The target is the DUF7669 domain-containing protein from Deinococcus.

Target sequence: MQHAWEYVIAAAQNLHRQGLEHLTRAQITQEVKRLGWPSEMVTIGTHISDHMRADRDTSTHPYLDRVARNAYQLNDAGRRAAQGL

Starting antibody Fv, numbered sequentially along each chain: VH: EVQLVESGGGLVQPGGSLRLSCAASGYTFTKYQIHWVRQAPGKGLEWIGGIIPSNGDTIFSPKFKGRFTISADTSKNTAYLQMNSLRAEDTAVYYCARYGGPPNFAYWGQGTLVTVSS VL: DIQMTQSPSSLSASVGDRVTITCRASSSILSFLLHWYQQKPGKAPKLLIYSASNLQSGVPSRFSGSRSGTDFTLTISSLQPEDFATYYCQQTFTPWTFGQGTKVEIK

In silico complex, binder last:
């Protein structure tokens, strides 16, 4: 029932709360795993780049800004979604 | 069917050590996390920490880090809680619970009682 | 860290009453990481509601969960004698924390 994008925005929010401003796909993936994403699912990095970048037309949940190569942060929509708004 | 069985509880003196076991069955052990939760008599639930058995990665409540450690033996489908420097306030029922996909505790063991008393 | 403040600490109600238990998060969290458990004396906790509002398999439909802002609510629409128990909310965001519990007594 839980979708990869939900884990990603929760993970990103946790990492931001720890003081990390720019997040790598590896950092987000590690935190997603700790939140309980099943270990057999290894596509989180691809899901971020293909479905969650705000600058891509194909994104279904554009909650991340890519601010540099392998550097992401929650955008305003992502911060609201991470708070359940 | 998913089953978790705790063992290793008992009476121990203050300052002592005890190792609890959580034997898991009915699922692929390395695909899920095992967490420890305790409950002192008449009190609420308190999360201790957990482990991802496939790589040994652990997370702890800050309260327990240093005195308690968590490990897993994937050949035995078993997680362990090592408790050191035990105090009277560590007296509780200790539960293990499965966590992950989904991110909740749907499966619990029956609990094992640890009593720390002179 | 996110604290869950559960209220009330205890309540006493009659069979048939509507019962409401609230957990307030110290800051906003995603609903999918908020869960409710029932615990009867001498037993392990039992998952009732997962991800704020989803009924766990085998749980009676008189139990429901909802959210308003940082307040998460467990409701029992018509209290039954078997609902005597202690109820806990839990967040699994970071760190994992339980509310302090609500003991429900049947008059």
């Amino acid at each position: 029932m839980q979708h990869a994008w939900e884990y990603v925005i929760a993970a990103a929010q946790n990492l931001h709360r720890q003081g990390l401003e720019h997040l790598t796909r590896a950092q987000i993936t590690q935190e997603v795993k700790r939140l309980g994403w099943p270990s057999e699912m290894v596509t989180i990095g691809t899901h971020i780049s293909d479905h969650m970048r705000a600058d891509r037309d194909t994104s279904t949940h554009p909650y991340l800004d890519r601010v540099a190569r392998n550097a992401y942060q929650l955008n305003d929509a992502g911060r609201r979604a991470a708070q359940g708004l | 069917e998913v089953q978790l069985v705790e063992s290793g509880g008992g009476l121990v003196q203050p300052g002592g050590s005890l190792r609890l076991s959580c034997a898991a069955s009915g699922y692929t052990f390395t695909k899920y996390q095992i967490h420890w939760v305790r409950q002192a008599p008449g009190k609420g639930l308190e999360w201790i920490g957990g482990i991802i058995p496939s790589n040994g990665d652990t997370i702890f409540s800050p309260k327990f880090k240093g005195r308690f450690t968590i490990s897993a033996d994937t050949s035995k489908n078993t997680a362990y809680l090592q408790m050191n420097s035990l105090r009277a306030e560590d007296t509780a029922v200790y539960y293990c619970a499965r966590y992950g996909g989904p991110p909740n505790f749907a499966y619990w063991g029956q609990g094992t009682l640890v009593t720390v008393s002179s | 860290d996110i604290q869950m403040t559960q209220s009330p600490s205890s309540l006493s109600a009659s069979v048939g009453d509507r019962v409401t238990i609230t957990c307030r998060a110290s800051s906003s969290i995603l609903s999918f990481l908020l869960h409710w458990y029932q615990q009867k004396p001498g037993k392990a906790p039992k998952l009732l509601i997962y991800s704020a509002s989803n009924l766990q398999s085998g749980v009676p439909s008189r139990f429901s969960g909802s959210r308003s802002g940082t307040d998460f609510t467990l409701t029992i629409s018509s209290l039954q004698p078997e609902d005597f128990a202690t109820y806990y909310c839990q967040q699994t965001f970071t760190p994992w924390t339980f509310g302090q519990g609500t003991k429900v007594e049947i008059k």

All structures and binding effects described here were computed, and none was measured.

The first mutant combined heavy-chain P102→G and F105→N with light-chain L30→F, and it was predicted to be helpful. In CDR-L1, L30 had rested against target I9, A10 and A82. The larger phenylalanine gave up I9 but reached Q13 and L85, while light-chain R67, a framework residue, gained a hydrogen bond to the L85 backbone. Neither new CDR-H3 residue touched the target consistently, and heavy-chain G101 and light-chain S28 lost their hydrogen bonds to the backbone of target G36 and Q83, respectively. The gain could have come from the new packing or from a reshaped CDR-H3. All three mutations were carried forward as the current lead.

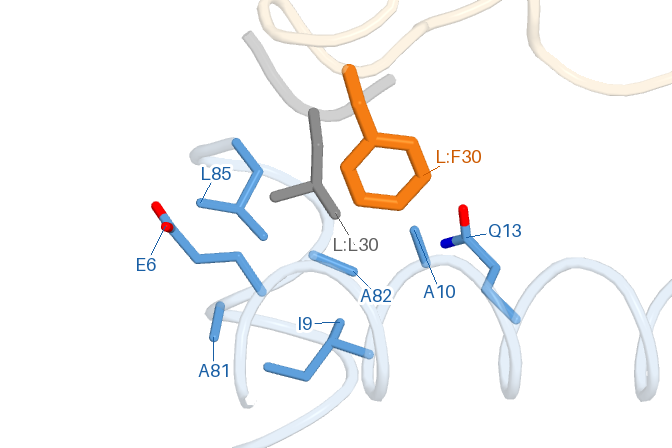
Light-chain L30→F near target A10, Q13, A82 and L85, with the old side chain in gray, the new one in orange and target residues in blue. In every panel, a dashed line is a polar contact in that particular model; the text goes by what most predictions agree on, which may be fewer bonds.

Next came heavy-chain I59→W with light-chain F93→Y, a pair predicted to be helpful. In CDR-H2, I59 had made no lasting contact, whereas tryptophan lay against target R34, and the backbone of neighboring heavy-chain T58 picked up a hydrogen bond to that arginine. A broad aromatic ring is generally a good partner for arginine's flat, charged end. In CDR-L3, tyrosine kept the packing on target A10 and N14, let go of R17 and L35, and added a hydrogen bond to Q13. Either mutation could have supplied the benefit, and both joined the current lead.

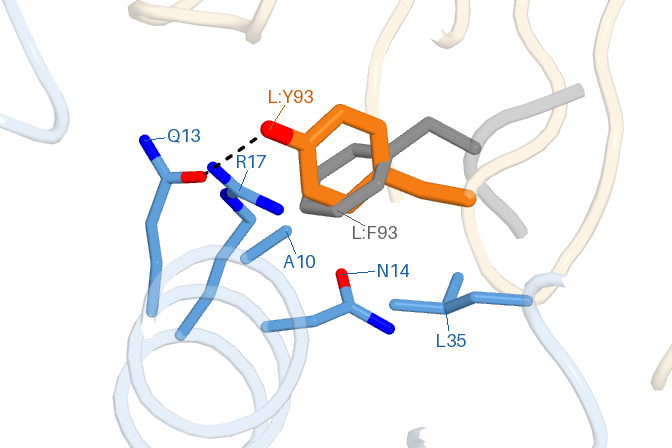
Light-chain F93→Y with target A10, Q13, N14, R17 and L35.

Heavy-chain P103→W was predicted to be harmless, with no real change from the current lead. This CDR-H3 proline had touched target Y7 in the starting design but no longer made a consistent contact, and neither did tryptophan. The extra bulk apparently found nothing to pack against, and proline stayed.

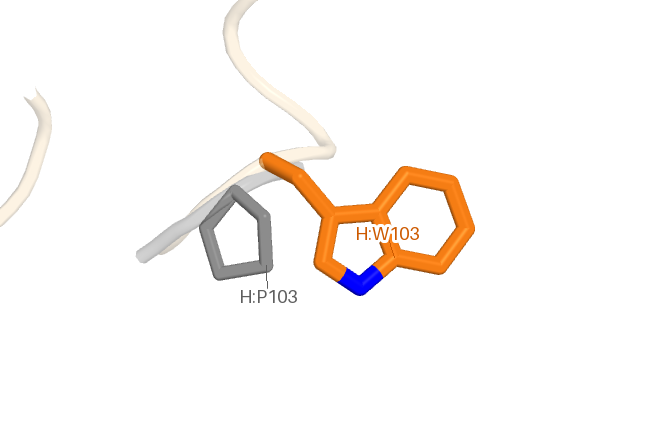
Heavy-chain P103→W, with no target residue near enough to be drawn.

Combining heavy-chain W59→I with light-chain L33→F and Y93→F was predicted to be harmful. Isoleucine still touched target R34, but that arginine lost its salt bridge to heavy-chain D57, its hydrogen bond to T58 and its packing with I52. Light-chain F93 no longer hydrogen-bonded to target Q13, though its backbone found R34. In CDR-L1, F33 extended leucine's contact with target L35 to Y7 and A10. That wider contact probably could not offset the weakened grip on R34 and Q13, although the ring may itself have been a poor fit. The mutant was dropped.

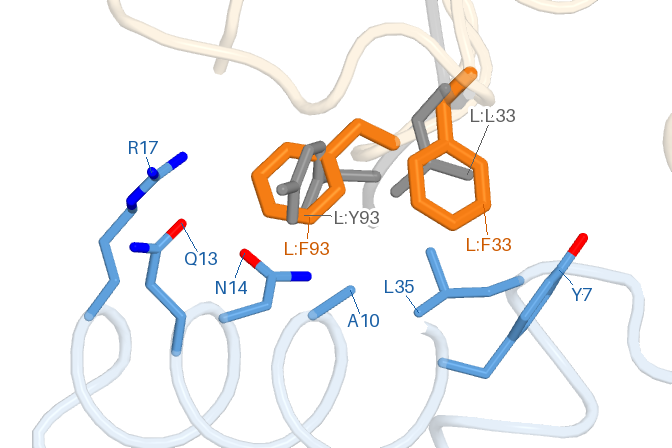
Light-chain Y93→F and L33→F among target Y7, A10, Q13, N14 and L35.

On its own, light-chain F30→P was predicted to be helpful. Phenylalanine had covered target I9, A10, A82 and L85, and proline touched only L85. Light-chain I2 and S28 also lost contacts, but light-chain Y93 gained hydrogen bonds to the backbone of target A10 and, through its own backbone, to N14. Proline restricts backbone motion, so it may have steadied CDR-L1 and let the nearby tyrosine settle against the target helix. This mutant became the current lead.

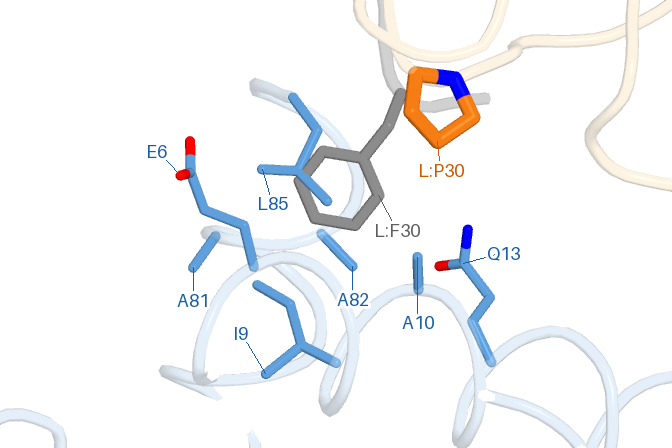
Light-chain F30→P beside target I9, A10, A82 and L85.

The prediction for heavy-chain T30→Y was that it would be harmless but bring no gain. Threonine at this CDR-H1 position had no regular partner on the target, and tyrosine only grazed target S39. The position seemed too peripheral for a ring to bury much surface, and the current lead stood.

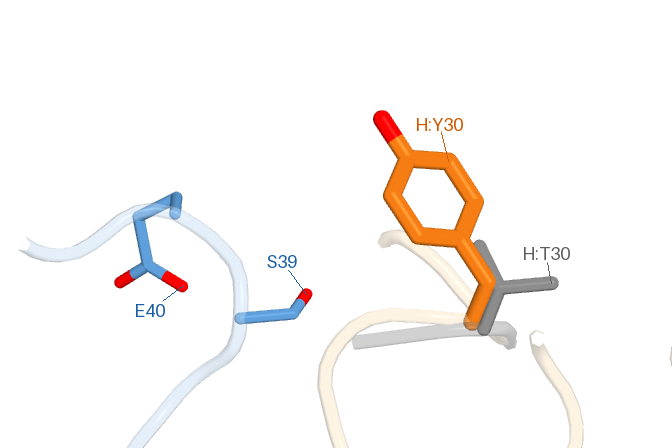
Heavy-chain T30→Y near target S39 and E40.

Light-chain T94→D was also predicted to be harmless, finishing about level with the current lead. In CDR-L3, threonine had only brushed target N14 and R17, while aspartate packed against N14 and formed a salt bridge with R17. Exposed salt bridges often gain little because both charges must give up some contact with water, which may explain the flat result. Threonine was retained.

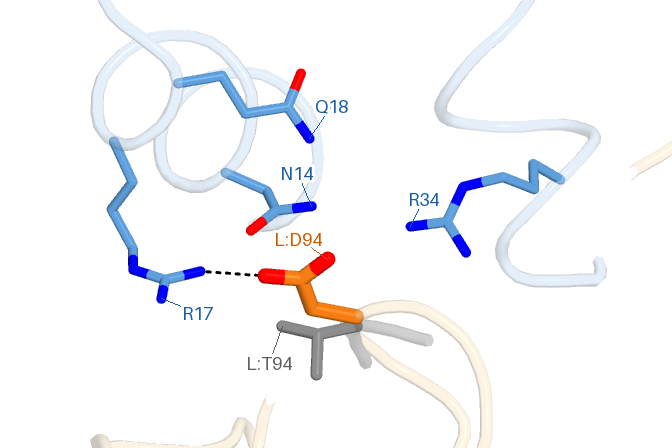
Light-chain T94→D with target N14, R17, Q18 and R34.

A mutant carrying heavy-chain Q33→M and Y99→F plus light-chain T94→L was predicted to be very harmful. From CDR-H1, Q33 had hydrogen-bonded to the backbone of target K33 and R34, at the end of a helix. Methionine is similar in size but lacks the amide, and it merely packed on R34. In CDR-H3, F99 lost tyrosine's contact with target G36, and light-chain L94 made only glancing contact with target N14 and R34. Backbone carbonyls at a helix end tend to need hydrogen-bond donors, so losing the glutamine was a plausible cause, though it was not isolated. None of these mutations was kept.

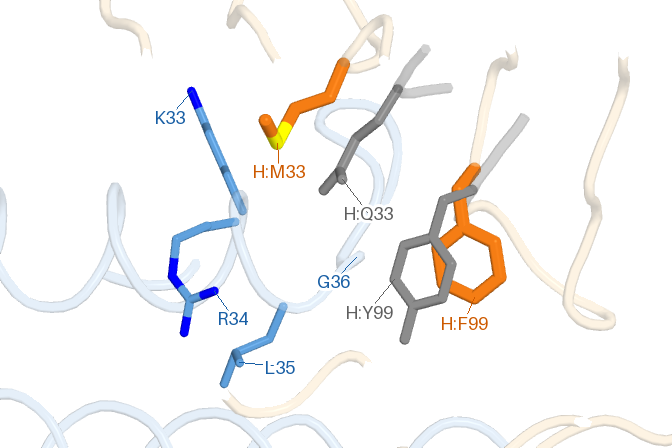
Heavy-chain Q33→M and Y99→F facing target K33, R34, L35 and G36.

Light-chain F32→L, a single mutation in CDR-L1, was predicted to be harmful. Phenylalanine had spanned target Q2, E6 and Y7, and leucine held Q2 and Y7 but lost E6. Both side chains are hydrophobic, so the ring's reach and flat shape probably mattered on this stretch of the target. The current lead kept F32.

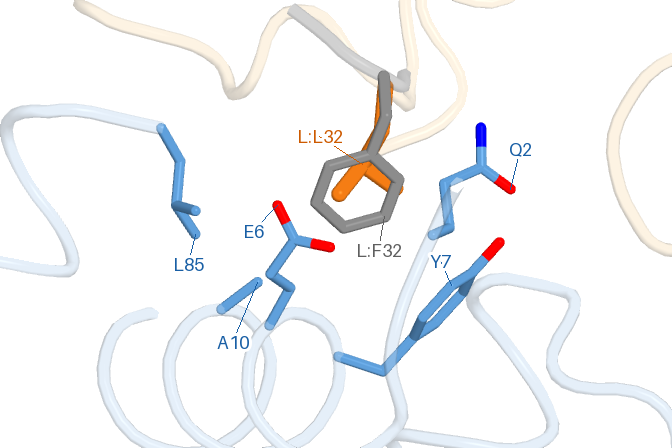
Light-chain F32→L against target Q2, E6 and Y7.

Heavy-chain K31→I made little difference and was predicted to be harmless. This CDR-H1 lysine had formed a salt bridge with target E40 in the starting design, but in the current lead it only skimmed P38 and E40. Isoleucine packed on both and made a backbone-to-backbone hydrogen bond with target S39. The added contacts did not account for the unchanged outcome, and the mutation was not adopted.

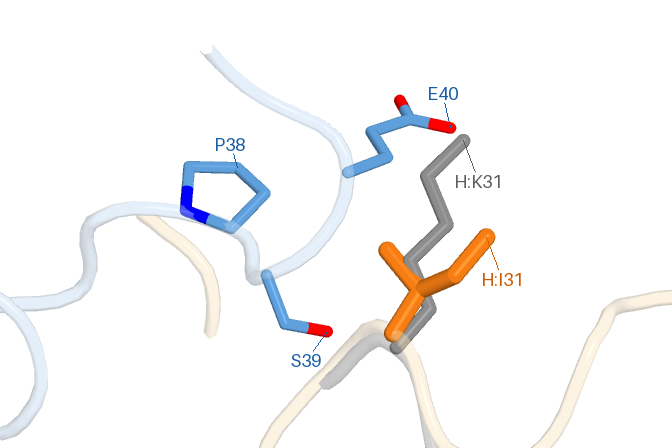
Heavy-chain K31→I alongside target P38, S39 and E40.

Together, light-chain P30→S, L33→W and T94→A were predicted to be strongly harmful. Serine still touched target L85 and hydrogen-bonded to its backbone, while light-chain R67 lost its own bond there. Tryptophan reached target Y7 and A10 as well as L35, but neighboring light-chain F32 lost target E6. Alanine left target N14 and R17 and scarcely reached R34. A bulky W33 may have crowded the interface, or removing proline may have loosened CDR-L1. The causes could not be separated, and the mutant was discarded.

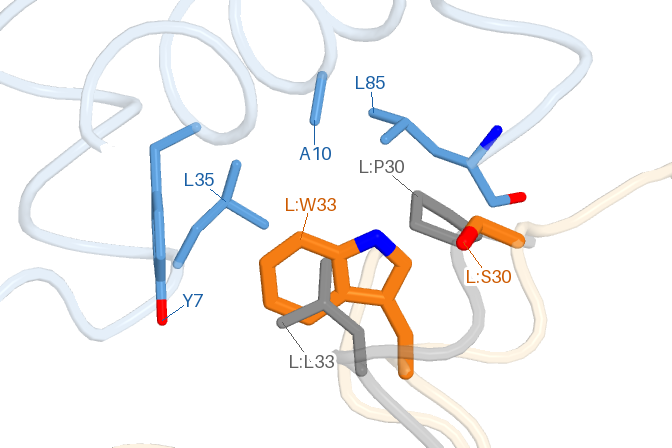
Light-chain L33→W and P30→S with target Y7, A10, L35 and L85.

For heavy-chain Q33→F, Y99→N and G100→D, the predicted effect was very harmful. Phenylalanine packed on target K33 and R34 but could not replace glutamine's hydrogen bonds to their backbone. In CDR-H3, N99 lost target G36, and D100 lost glycine's faint contact with G36 and P38. The disruption spread, as heavy-chain I52 came off target K33, and light-chain F32 and L33 came off E6 and L35. This again suggested that packing at heavy-chain 33 was a poor substitute for hydrogen bonding, though the other mutations may have contributed. The current lead was unchanged.

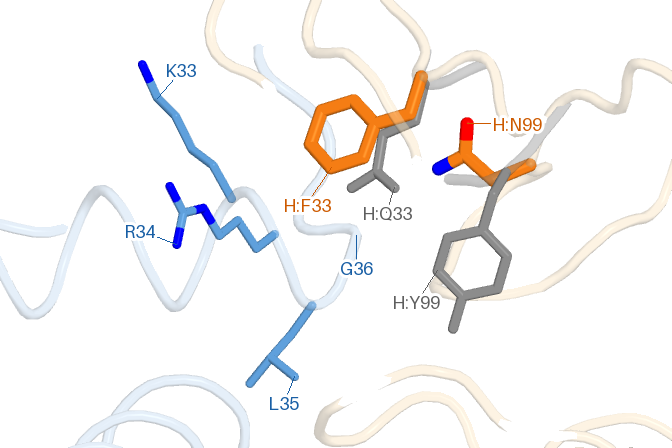
Heavy-chain Q33→F and Y99→N next to target K33, R34, L35 and G36.

Tested alone, heavy-chain Y99→F was predicted to be harmless, roughly matching the current lead. Phenylalanine kept the contact with target G36 and added L35. The hydroxyl therefore looked dispensable, which shifted suspicion for the earlier triple mutant containing F99 toward heavy-chain Q33→M, light-chain T94→L or the combination. With nothing gained, tyrosine stayed.

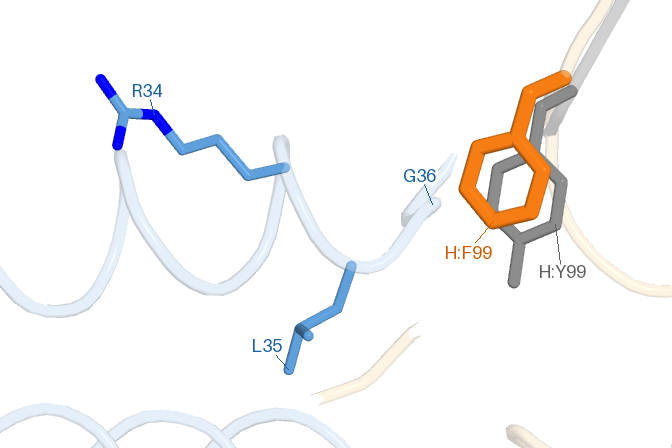
Heavy-chain Y99→F by target R34, L35 and G36.

Pairing heavy-chain Y99→L with light-chain Y93→F was predicted to be harmful. Leucine made no sustained contact with target G36, and heavy-chain Q33 lost its bond to the R34 backbone. Light-chain F93 still packed on target A10 and N14 and added R17, but it lacked tyrosine's side-chain hydrogen bonds to Q13, N14 and the A10 backbone. New bonds from heavy-chain G101 to target G36 and from light-chain W96 to R34 evidently did not compensate. Either the missing ring or the missing hydroxyl could have been responsible, and both tyrosines were kept.

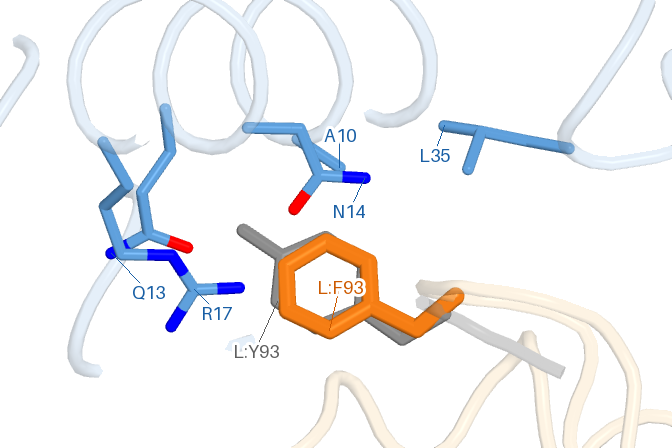
Light-chain Y93→F near target A10, Q13, N14 and R17.

Heavy-chain G100→E was predicted to be harmless, leaving things much as they were. Glycine had just grazed target G36 and P38. Glutamate packed on P38, and heavy-chain G101 regained its backbone hydrogen bond to G36. There was apparently room for the side chain, but its charge found no partner, and it was not carried forward.

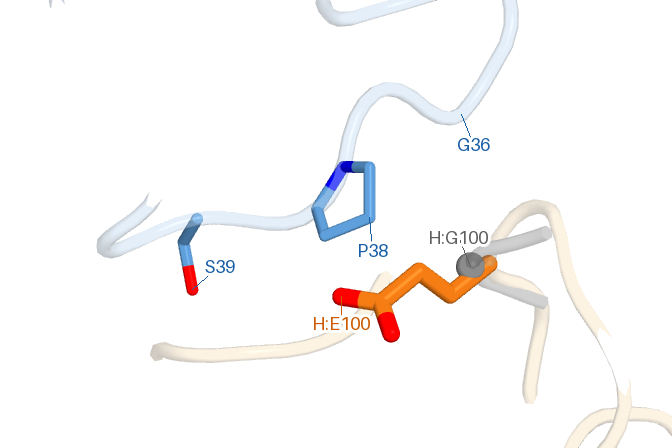
Heavy-chain G100→E with target G36, P38 and S39.

The best design overall was the lead established by light-chain F30→P. Relative to the start, it carried heavy-chain I59→W, P102→G and F105→N and light-chain L30→P and F93→Y. It was predicted to be far better than the starting antibody, with a confidently modelled interface.

Final design: VH: EVQLVESGGGLVQPGGSLRLSCAASGYTFTKYQIHWVRQAPGKGLEWIGGIIPSNGDTWFSPKFKGRFTISADTSKNTAYLQMNSLRAEDTAVYYCARYGGGPNNAYWGQGTLVTVSS VL: DIQMTQSPSSLSASVGDRVTITCRASSSIPSFLLHWYQQKPGKAPKLLIYSASNLQSGVPSRFSGSRSGTDFTLTISSLQPEDFATYYCQQTYTPWTFGQGTKVEIK

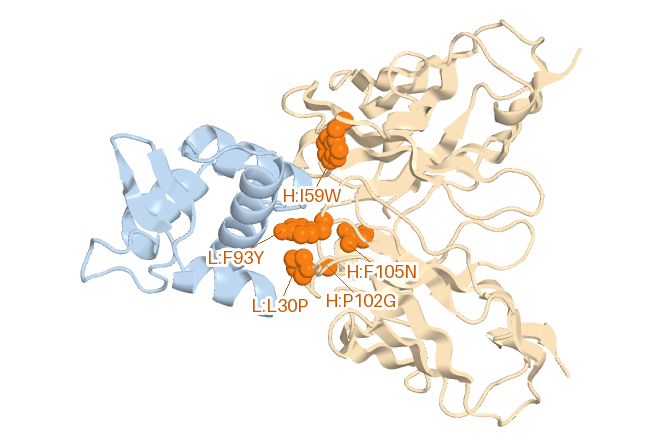
The whole final complex, with the target in pale blue, the antibody in pale orange and the side chains that differ from the start as orange spheres.

For this target, the predictions favored a close hold on the helix end and turn from K33 to G36. That meant a hydrogen-bond donor, glutamine, at heavy-chain 33 for the target backbone, and heavy-chain I52, D57, T58 and W59 surrounding target R34 with packing, a negative charge and a backbone hydrogen bond. Heavy-chain 99 did well with either tyrosine or phenylalanine against target G36.

On the light chain, they favored an aromatic ring at 32 across target Q2, E6 and Y7, a modest leucine at 33 against L35, and a tyrosine at 93 able to both pack and hydrogen-bond along A10, Q13 and N14. Proline was preferred at light-chain 30, beside target L85, whose backbone was held by light-chain R67.

The clearest thing to avoid was shrinking light-chain F32 to leucine. Hydrophobic replacements for heavy-chain Q33, non-aromatic residues at heavy-chain 99, large rings at light-chain 33 and a return to phenylalanine at light-chain 93 all appeared in mutants predicted to be harmful, though always alongside other mutations. Added bulk or contacts at heavy-chain 30, 31, 100 and 103, or a salt bridge from light-chain 94, brought no predicted benefit.